Side-chain substitutions in a minibinder against a PilZ domain protein

The target was a PilZ domain-containing protein from an unclassified member of the Acidobacteriota, possibly a single domain of a longer chain. All structures and changes in binding described here came from prediction, not from measurement.

Target sequence: MDDERRSDRRVGVNLSTRWRGVTGSHEGRIEDLSVNGCFVNTKGAADVGEIISLLIKRPSGQWLPLRGKVVSTQQLVGFSLSFSILDEKEQQSLRELVEIHA

Starting sequence of the 65-residue binder: MKIKDYTDEELKKLMEKYGFDPENAELHLKIFLAFAKEYGLEDPDIAVRSFKDFFPEVLEKHENQ

Folding the sequences together gives this model.
Amino acid sequence: MDDERRSDRRVGVNLSTRWRGVTGSHEGRIEDLSVNGCFVNTKGAADVGEIISLLIKRPSGQWLPLRGKVVSTQQLVGFSLSFSILDEKEQQSLRELVEIHA
Amino acid sequence: MKIKDYTDEELKKLMEKYGFDPENAELHLKIFLAFAKEYGLEDPDIAVRSFKDFFPEVLEKHENQ
Repeated sequence: MDDERRSDRRVGVNLSTRWRGVTGSHEGRIEDLSVNGCFVNTKGAADVGEIISLLIKRPSGQWLPLRGKVVSTQQLVGFSLSFSILDEKEQQSLRELVEIHA
Repeated sequence: MKIKDYTDEELKKLMEKYGFDPENAELHLKIFLAFAKEYGLEDPDIAVRSFKDFFPEVLEKHENQ
């Protein structure tokens, strides 16, 4: 079956993350992930439209740096990111991370 | 090439390309290497960009000394 929307596939995960926004650096958990974005469960606050720098801990123990824009928030729970332009190595690492958890 | 394959001088030049102040290059390099080791970052361009993102205050000149 040809899946032309493979890039929109979201998978359930539970990965450690550190992120930085306007208020500084925070910790959290990545609870879902696709090649286009993720949901960050965190006690840190971020606003819609805010640019976030993100480090996601891969199962290997190495961290994957990403950037994204906050597209929605769920108060006291976390926020959704849409990933910004990534270089080719970052895109490949992200695809592999999604596929491992698919 | 990985970070470990670079000399200190090559890494300082890379960091200067990303906007780090050459007058504080030794300090910035030490902090950068600790950051890259902590997060297992091996690609030098990716690591310097991530360091810049997480430590933006390193790019600011010290004006209140």

The site lay mainly on the target's strands, which presented Arg18, Trp19 and Arg20, then Ser53, Leu54 and Leu55, and finally Gln62, Trp63, Pro65 and Arg67. It thus combined nonpolar surface with positively charged side chains. The binder met it with its second and third helices and the loop between them. Each variant was built from the best design so far, the incumbent, and compared with it.

F54Y came out far behind the starting design in the prediction. The binder's Phe54, in the third helix, had rested against target residues Arg18 to Arg20 and Ser53 to Leu55, with its backbone hydrogen-bonded to Arg20. The variant could not be placed reliably, but the added hydroxyl may have been hard to accommodate in so closely surrounded a position.

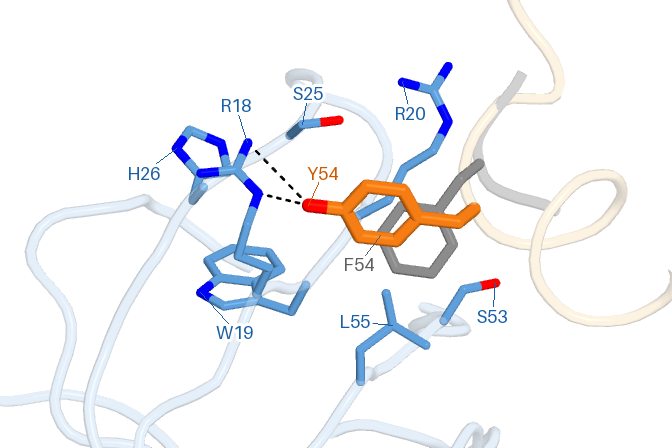
F54Y beside target Arg18, Trp19, Arg20, Ser53 and Leu55, with the old side chain in gray, the new one in orange and target residues in blue. These views use one predicted model apiece and draw its polar contacts as dashes; only those that persist from model to model count as bonds in the text.

F35R was predicted to bind much more weakly. Phe35, in the binder's second helix, had touched the target's Leu55. No dependable model of the complex emerged, though a charged guanidinium group would be a poor replacement for an aromatic ring next to a leucine.

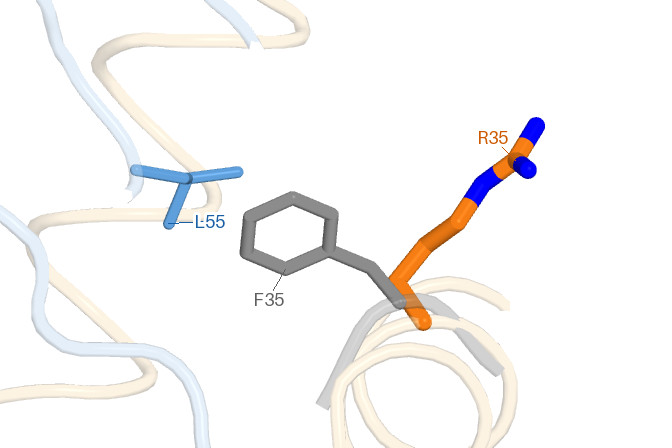
F35R and the target's Leu55.

Together, F54I and E57L were strongly disfavored by the calculation, which left the binding mode unresolved. Isoleucine kept binder position 54 nonpolar but lacked the broad, flat ring, while leucine could not make the salt bridge that Glu57 had formed with target Arg20. Either loss could have contributed.

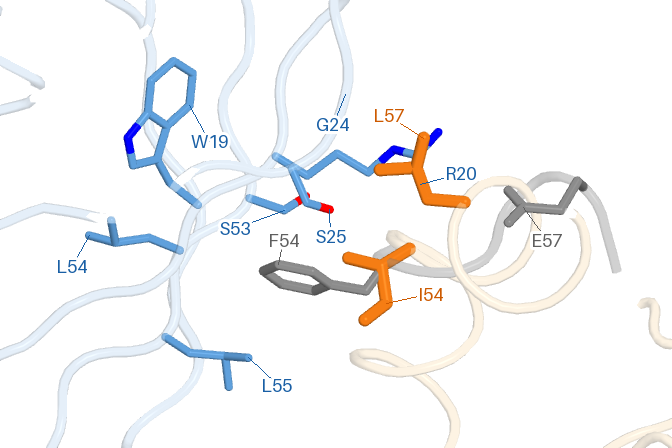
F54I and E57L, laid onto the earlier design's pose, near target Trp19, Arg20, Ser25 and Leu55.

E42K was expected to hurt binding. Glu42, in the binder's connecting loop, had been hydrogen-bonded to the target's Gln62. The variant's placement was uncertain, but lysine reverses the charge and cannot accept a hydrogen bond as a carboxylate does.

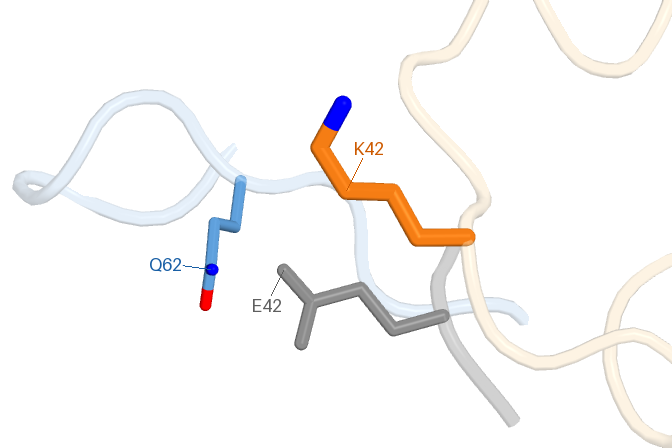
E42K and the target's Gln62.

The pair E42Q and R49H came out behind in the prediction, without a trustworthy docked structure. Glutamine could in principle still bond to target Gln62, although it lacks a charge. In the binder's third helix, the shorter and mostly neutral histidine was unlikely to preserve the salt bridge from Arg49 to target Asp87. The two effects could not be separated.

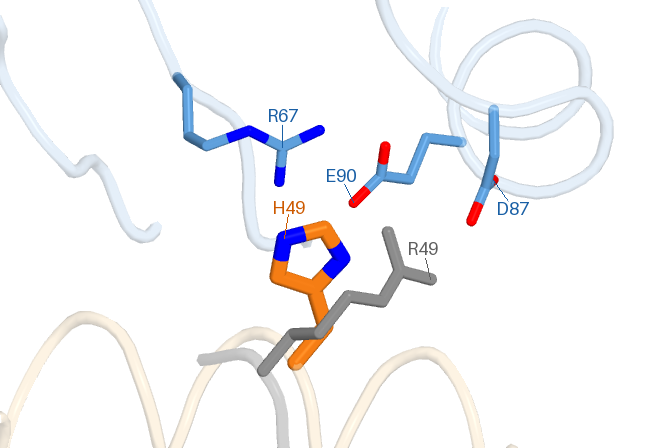
R49H near target Arg67, Asp87 and Glu90.

Combining Y39F with L41I was predicted to weaken binding greatly. The binder's Tyr39 had hydrogen-bonded to target Arg18, lain against Arg18, Leu55 and Trp63, and made a main-chain hydrogen bond with Trp63. Leu41, in the binder's loop, had touched target Pro65. The variant had no well-defined position on the target, so the missing hydroxyl and the altered branching both remained possible causes.

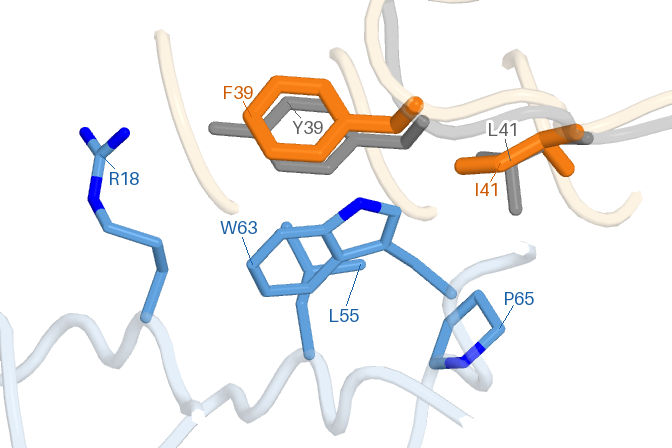
Y39F and L41I with target Arg18, Leu55, Trp63 and Pro65.

The calculation heavily disfavored F54Q and found no convincing arrangement of the two chains. A flexible, polar amide presumably could not cover the surface around target Trp19 and Leu55 as the binder's phenyl ring had.

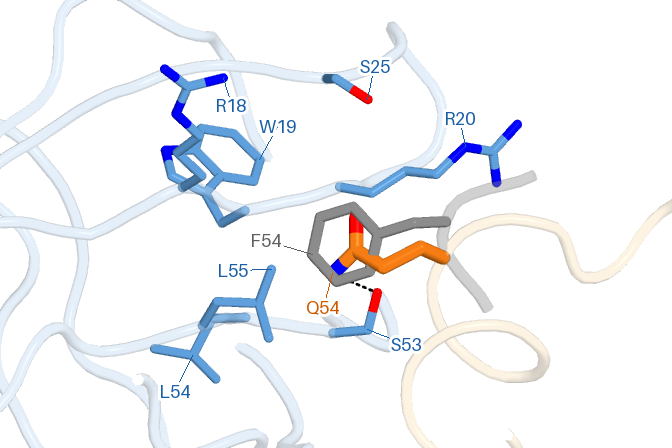
F54Q among target Arg18, Trp19, Arg20, Ser53, Leu54 and Leu55.

R49K with P56K was expected to hurt substantially, and the modelled complex was unreliable. Lysine retained the charge that binder Arg49 had offered to target Asp87, but with different reach and bonding geometry. The other lysine replaced Pro56, which had rested against target Arg20, and may have brought two positive charges together. Neither explanation was tested alone.

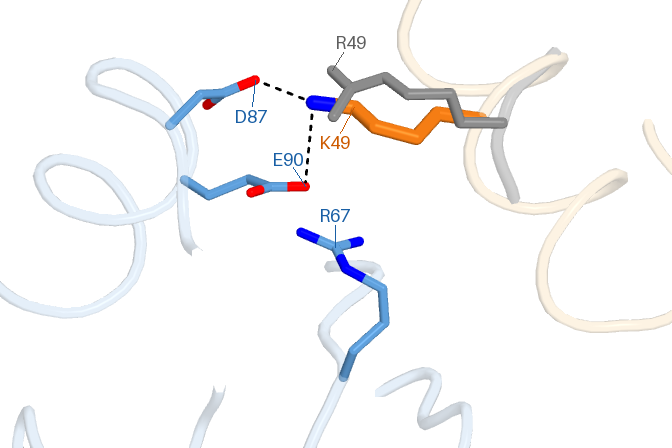
R49K near target Arg67, Asp87 and Glu90.

A variant carrying I46R and D53Q fell far behind in the prediction. In the binder's third helix, Ile46 had contacted target Pro65, while Asp53 had touched target Ser53 and formed a salt bridge with Arg67. The substitutions put a charge at a nonpolar contact and removed one from an ion pair. With the docking uncertain, their shares in the result were unknown.

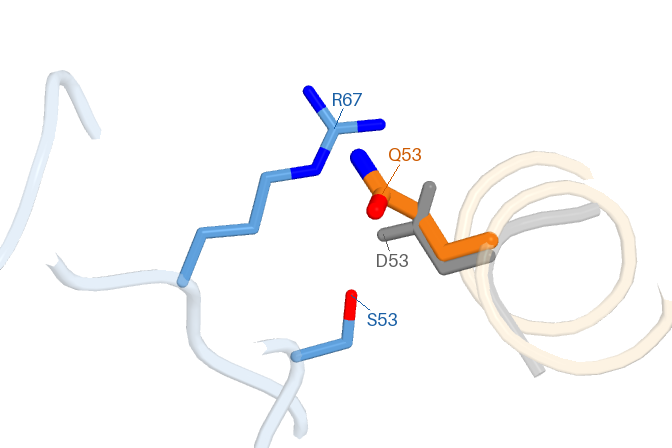
D53Q, laid onto the earlier design's pose, beside target Ser53 and Arg67.

D53W was predicted to bind far more weakly and yielded no credible complex. Tryptophan is much bulkier than the binder's aspartate and cannot form a salt bridge with target Arg67. The result suggested that a small, acidic side chain suited this position.

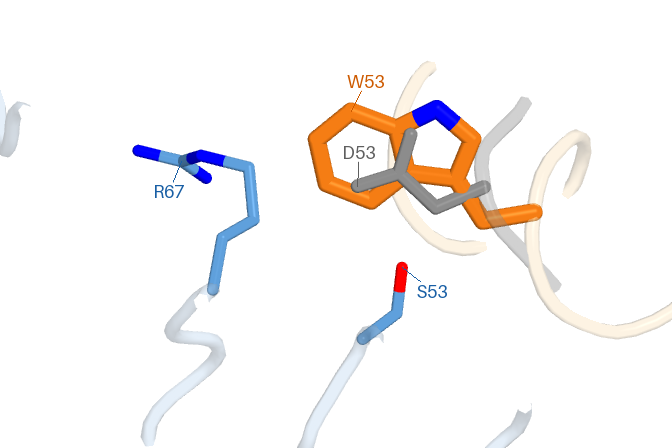
D53W beside target Ser53 and Arg67.

R49F and F54H were jointly disfavored by a wide margin in the calculation. The first removed the binder's charged partner for target Asp87, and the second offered a smaller, more polar ring to the surface around target Trp19 and Leu55. The variant could not be positioned with any certainty, and neither substitution could be singled out.

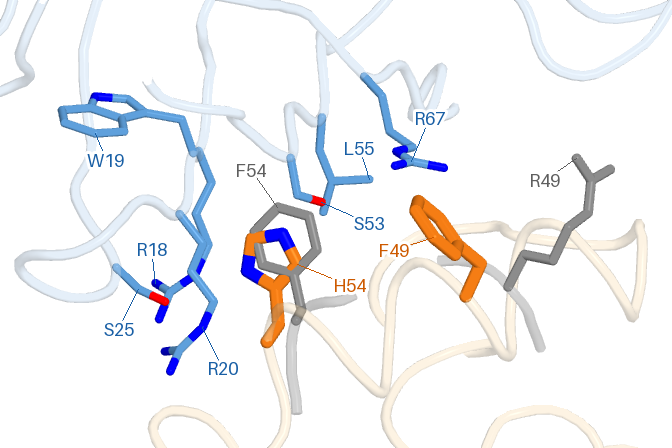
F54H and R49F with target Arg18, Trp19, Arg20, Leu55 and Arg67.

H62Y came out far ahead in the prediction and became the incumbent. Neither histidine nor tyrosine at this position in the binder's third helix made lasting contact with the target. Elsewhere, binder Glu57 gained a contact with target Ser25, Phe35 lost its contact with target Leu55, and the backbone of Phe54 lost its hydrogen bond to target Arg20. These shifts did not explain the gain. Tyrosine may have steadied the binder's own fold, but that remained conjecture.

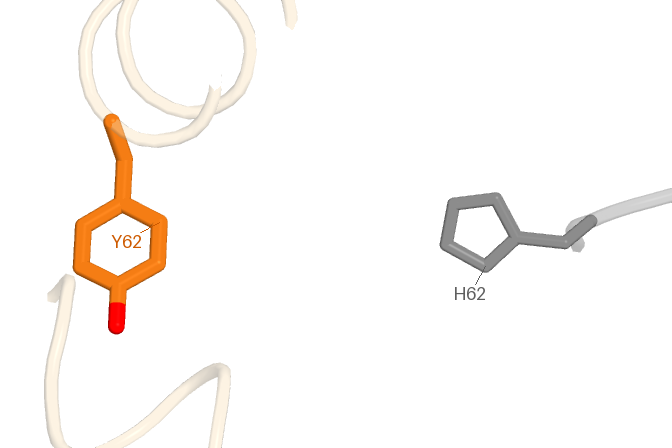
H62Y, with the old binder laid onto the new pose and no target residue near enough to be drawn.

Adding D5E and V58E to the Tyr62 design was predicted to make it bind more tightly, and both were carried forward in the new incumbent. Binder position 5, in a loop, stayed clear of the target. Val58 in the third helix had likewise made no persistent contact, but Glu58 formed a salt bridge with target Arg18. Binder Phe35 regained target Leu55, and Glu57 came to lie against target Arg20 and Gly24. Tyr39 no longer lay against Arg18, although their hydrogen bond remained. The new ion pair was a plausible source of the gain, but V58E was not tested alone.

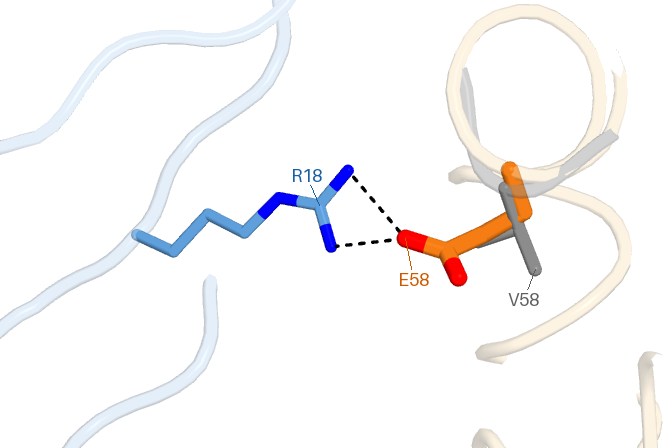
V58E and the target's Arg18.

E42M with E58N was expected to hurt greatly relative to this incumbent. Methionine was poorly suited to the hydrogen bond from binder position 42 to target Gln62, and neutral asparagine could not keep the salt bridge to target Arg18. The complex was too uncertain to show which mattered more.

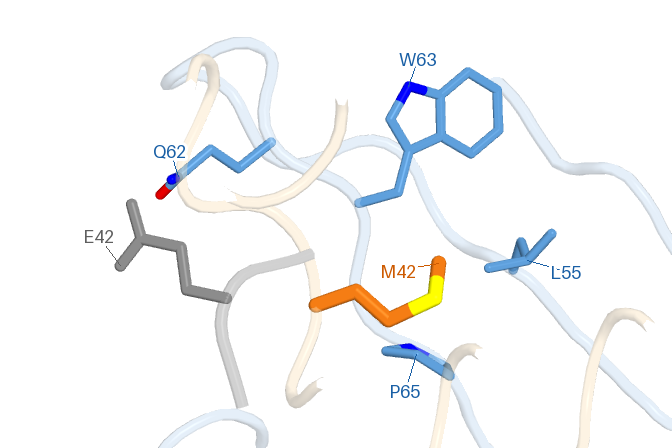
E42M, laid onto the earlier design's pose, near target Leu55, Gln62, Trp63 and Pro65.

On its own, E57L was predicted to bind much more weakly. The binder's Glu57 had lain along target Arg20, Gly24 and Ser25, forming a salt bridge with Arg20 and a hydrogen bond to the Ser25 backbone. Leucine kept only a contact with Ser25. A new backbone hydrogen bond between binder Asp53 and target Arg20 evidently did not compensate, which pointed to the carboxylate as the valuable feature.

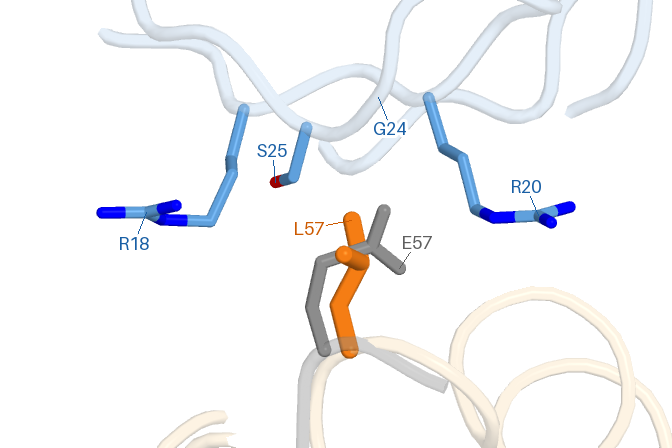
E57L with target Arg18, Arg20, Gly24 and Ser25.

The calculation strongly disfavored Y39L combined with F54Y. The binder's Leu39 preserved the contacts with target Leu55 and Trp63, including the main-chain bond, but lost the hydrogen bond to Arg18. Tyr54 bonded to the backbone of target Ser53 while losing touch with Arg18, Trp19 and Leu54. Binder Glu57 gained a hydrogen bond to target Ser25, but Phe35, Gly40 and Pro56 lost their links to target Leu55, Gln62 and Arg20, respectively. The pair appeared to loosen the interface broadly.

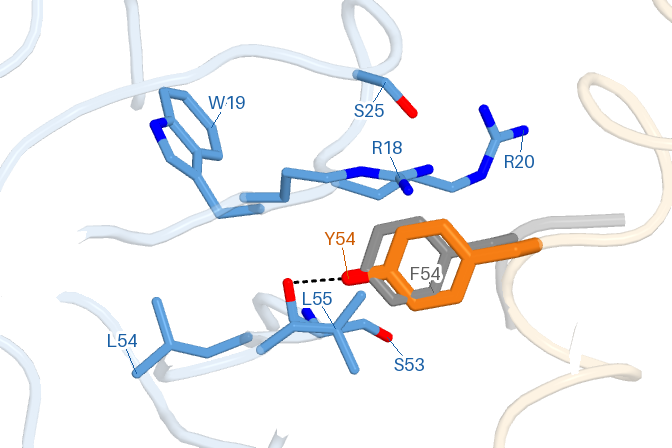
F54Y in the double variant, with target Arg18, Trp19, Arg20, Ser53, Leu54 and Leu55.

F54Y alone, now made in the incumbent with Tyr62, Glu5 and Glu58, came out behind in the prediction. The binder's Tyr54 hydrogen-bonded to the backbones of target Arg18, Ser53 and Leu54, but no longer rested against Trp19 or Leu54. The new bonds apparently did not repay the poorer fit and the cost of burying a hydroxyl. The deficit was smaller than with Y39L included, implying that Y39L had carried a cost of its own.

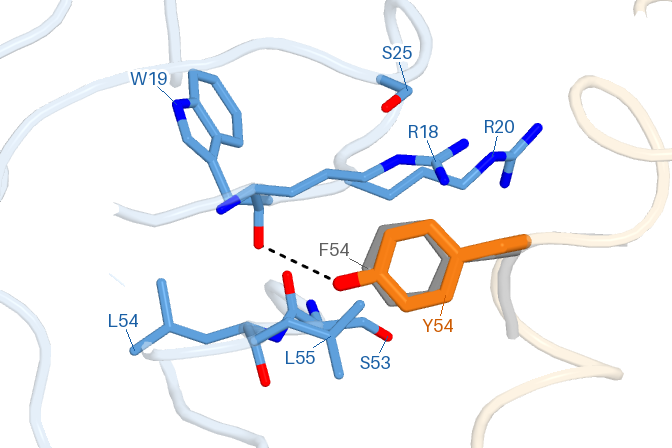
F54Y as a single substitution, with target Arg18, Trp19, Arg20, Ser53, Leu54 and Leu55.

Y39E was expected to hurt severely, and no reliable complex was obtained. Glutamate might have paired with target Arg18, but it could not replace the binder's ring against target Leu55 and Trp63. Taken with the phenylalanine and leucine variants, this suggested that position 39 benefited from both a nonpolar body and a hydrogen-bonding tip.

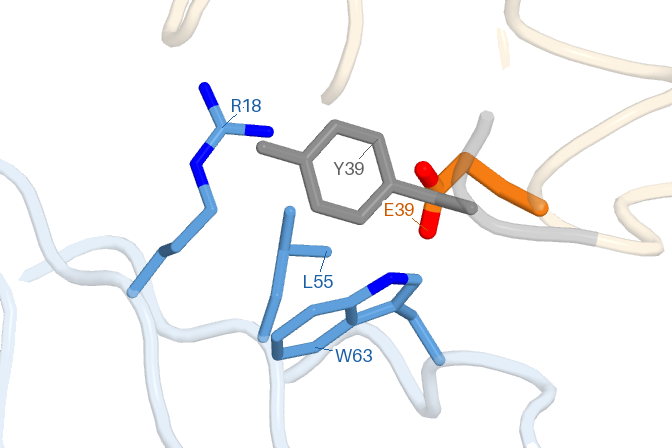
Y39E with target Arg18, Leu55 and Trp63.

The best design overall carried D5E, V58E and H62Y. It was predicted to bind much more tightly than the starting design, and its interface was modelled with confidence.

Final binder sequence: MKIKEYTDEELKKLMEKYGFDPENAELHLKIFLAFAKEYGLEDPDIAVRSFKDFFPEELEKYENQ

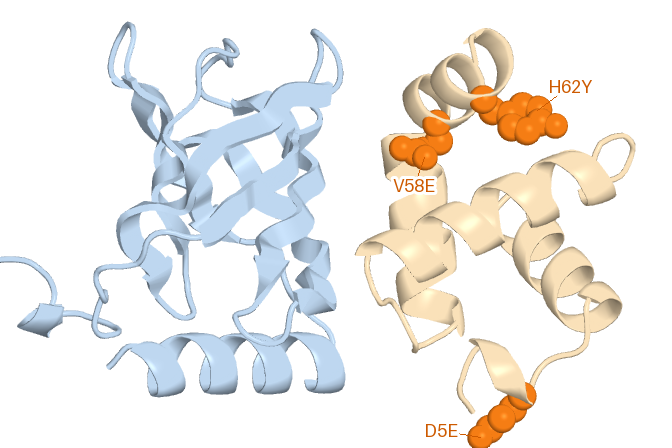
The final complex, with the target in pale blue, the binder in pale orange and the side chains that differ from the start as orange spheres.

The predictions favored an interface anchored by aromatic side chains. Phenylalanine suited binder position 54, between the target's Arg18 to Arg20 and Ser53 to Leu55 segments, and every variant that replaced it lost ground. Tyrosine suited position 39, covering target Leu55 and Trp63 while bonding to Arg18, and phenylalanine was preferred to arginine at position 35. Binder Leu41, Ile46 and Ser50 surrounded target Pro65, although none was tested alone.

Around this core, the calculations favored acidic binder residues facing the target's arginines: Asp53 for Arg67, Glu57 for Arg20 and, on less direct evidence, Glu58 for Arg18. Glutamate was also preferred at binder position 42, beside target Gln62, and Asp43 paired with target Lys89. Binder Arg49, changed only alongside other residues, ended up against target Arg67 and paired with Glu90 instead of Asp87. Binder Lys61 sat near the like-charged target Arg18, a possible liability that went untested.

The predictions argued against removing those carboxylates, placing charges on the nonpolar patch, or trading the fit of a ring for extra hydrogen bonds. They also favored tyrosine at binder position 62, showing that a residue with no lasting target contact could still make a large difference to computed binding.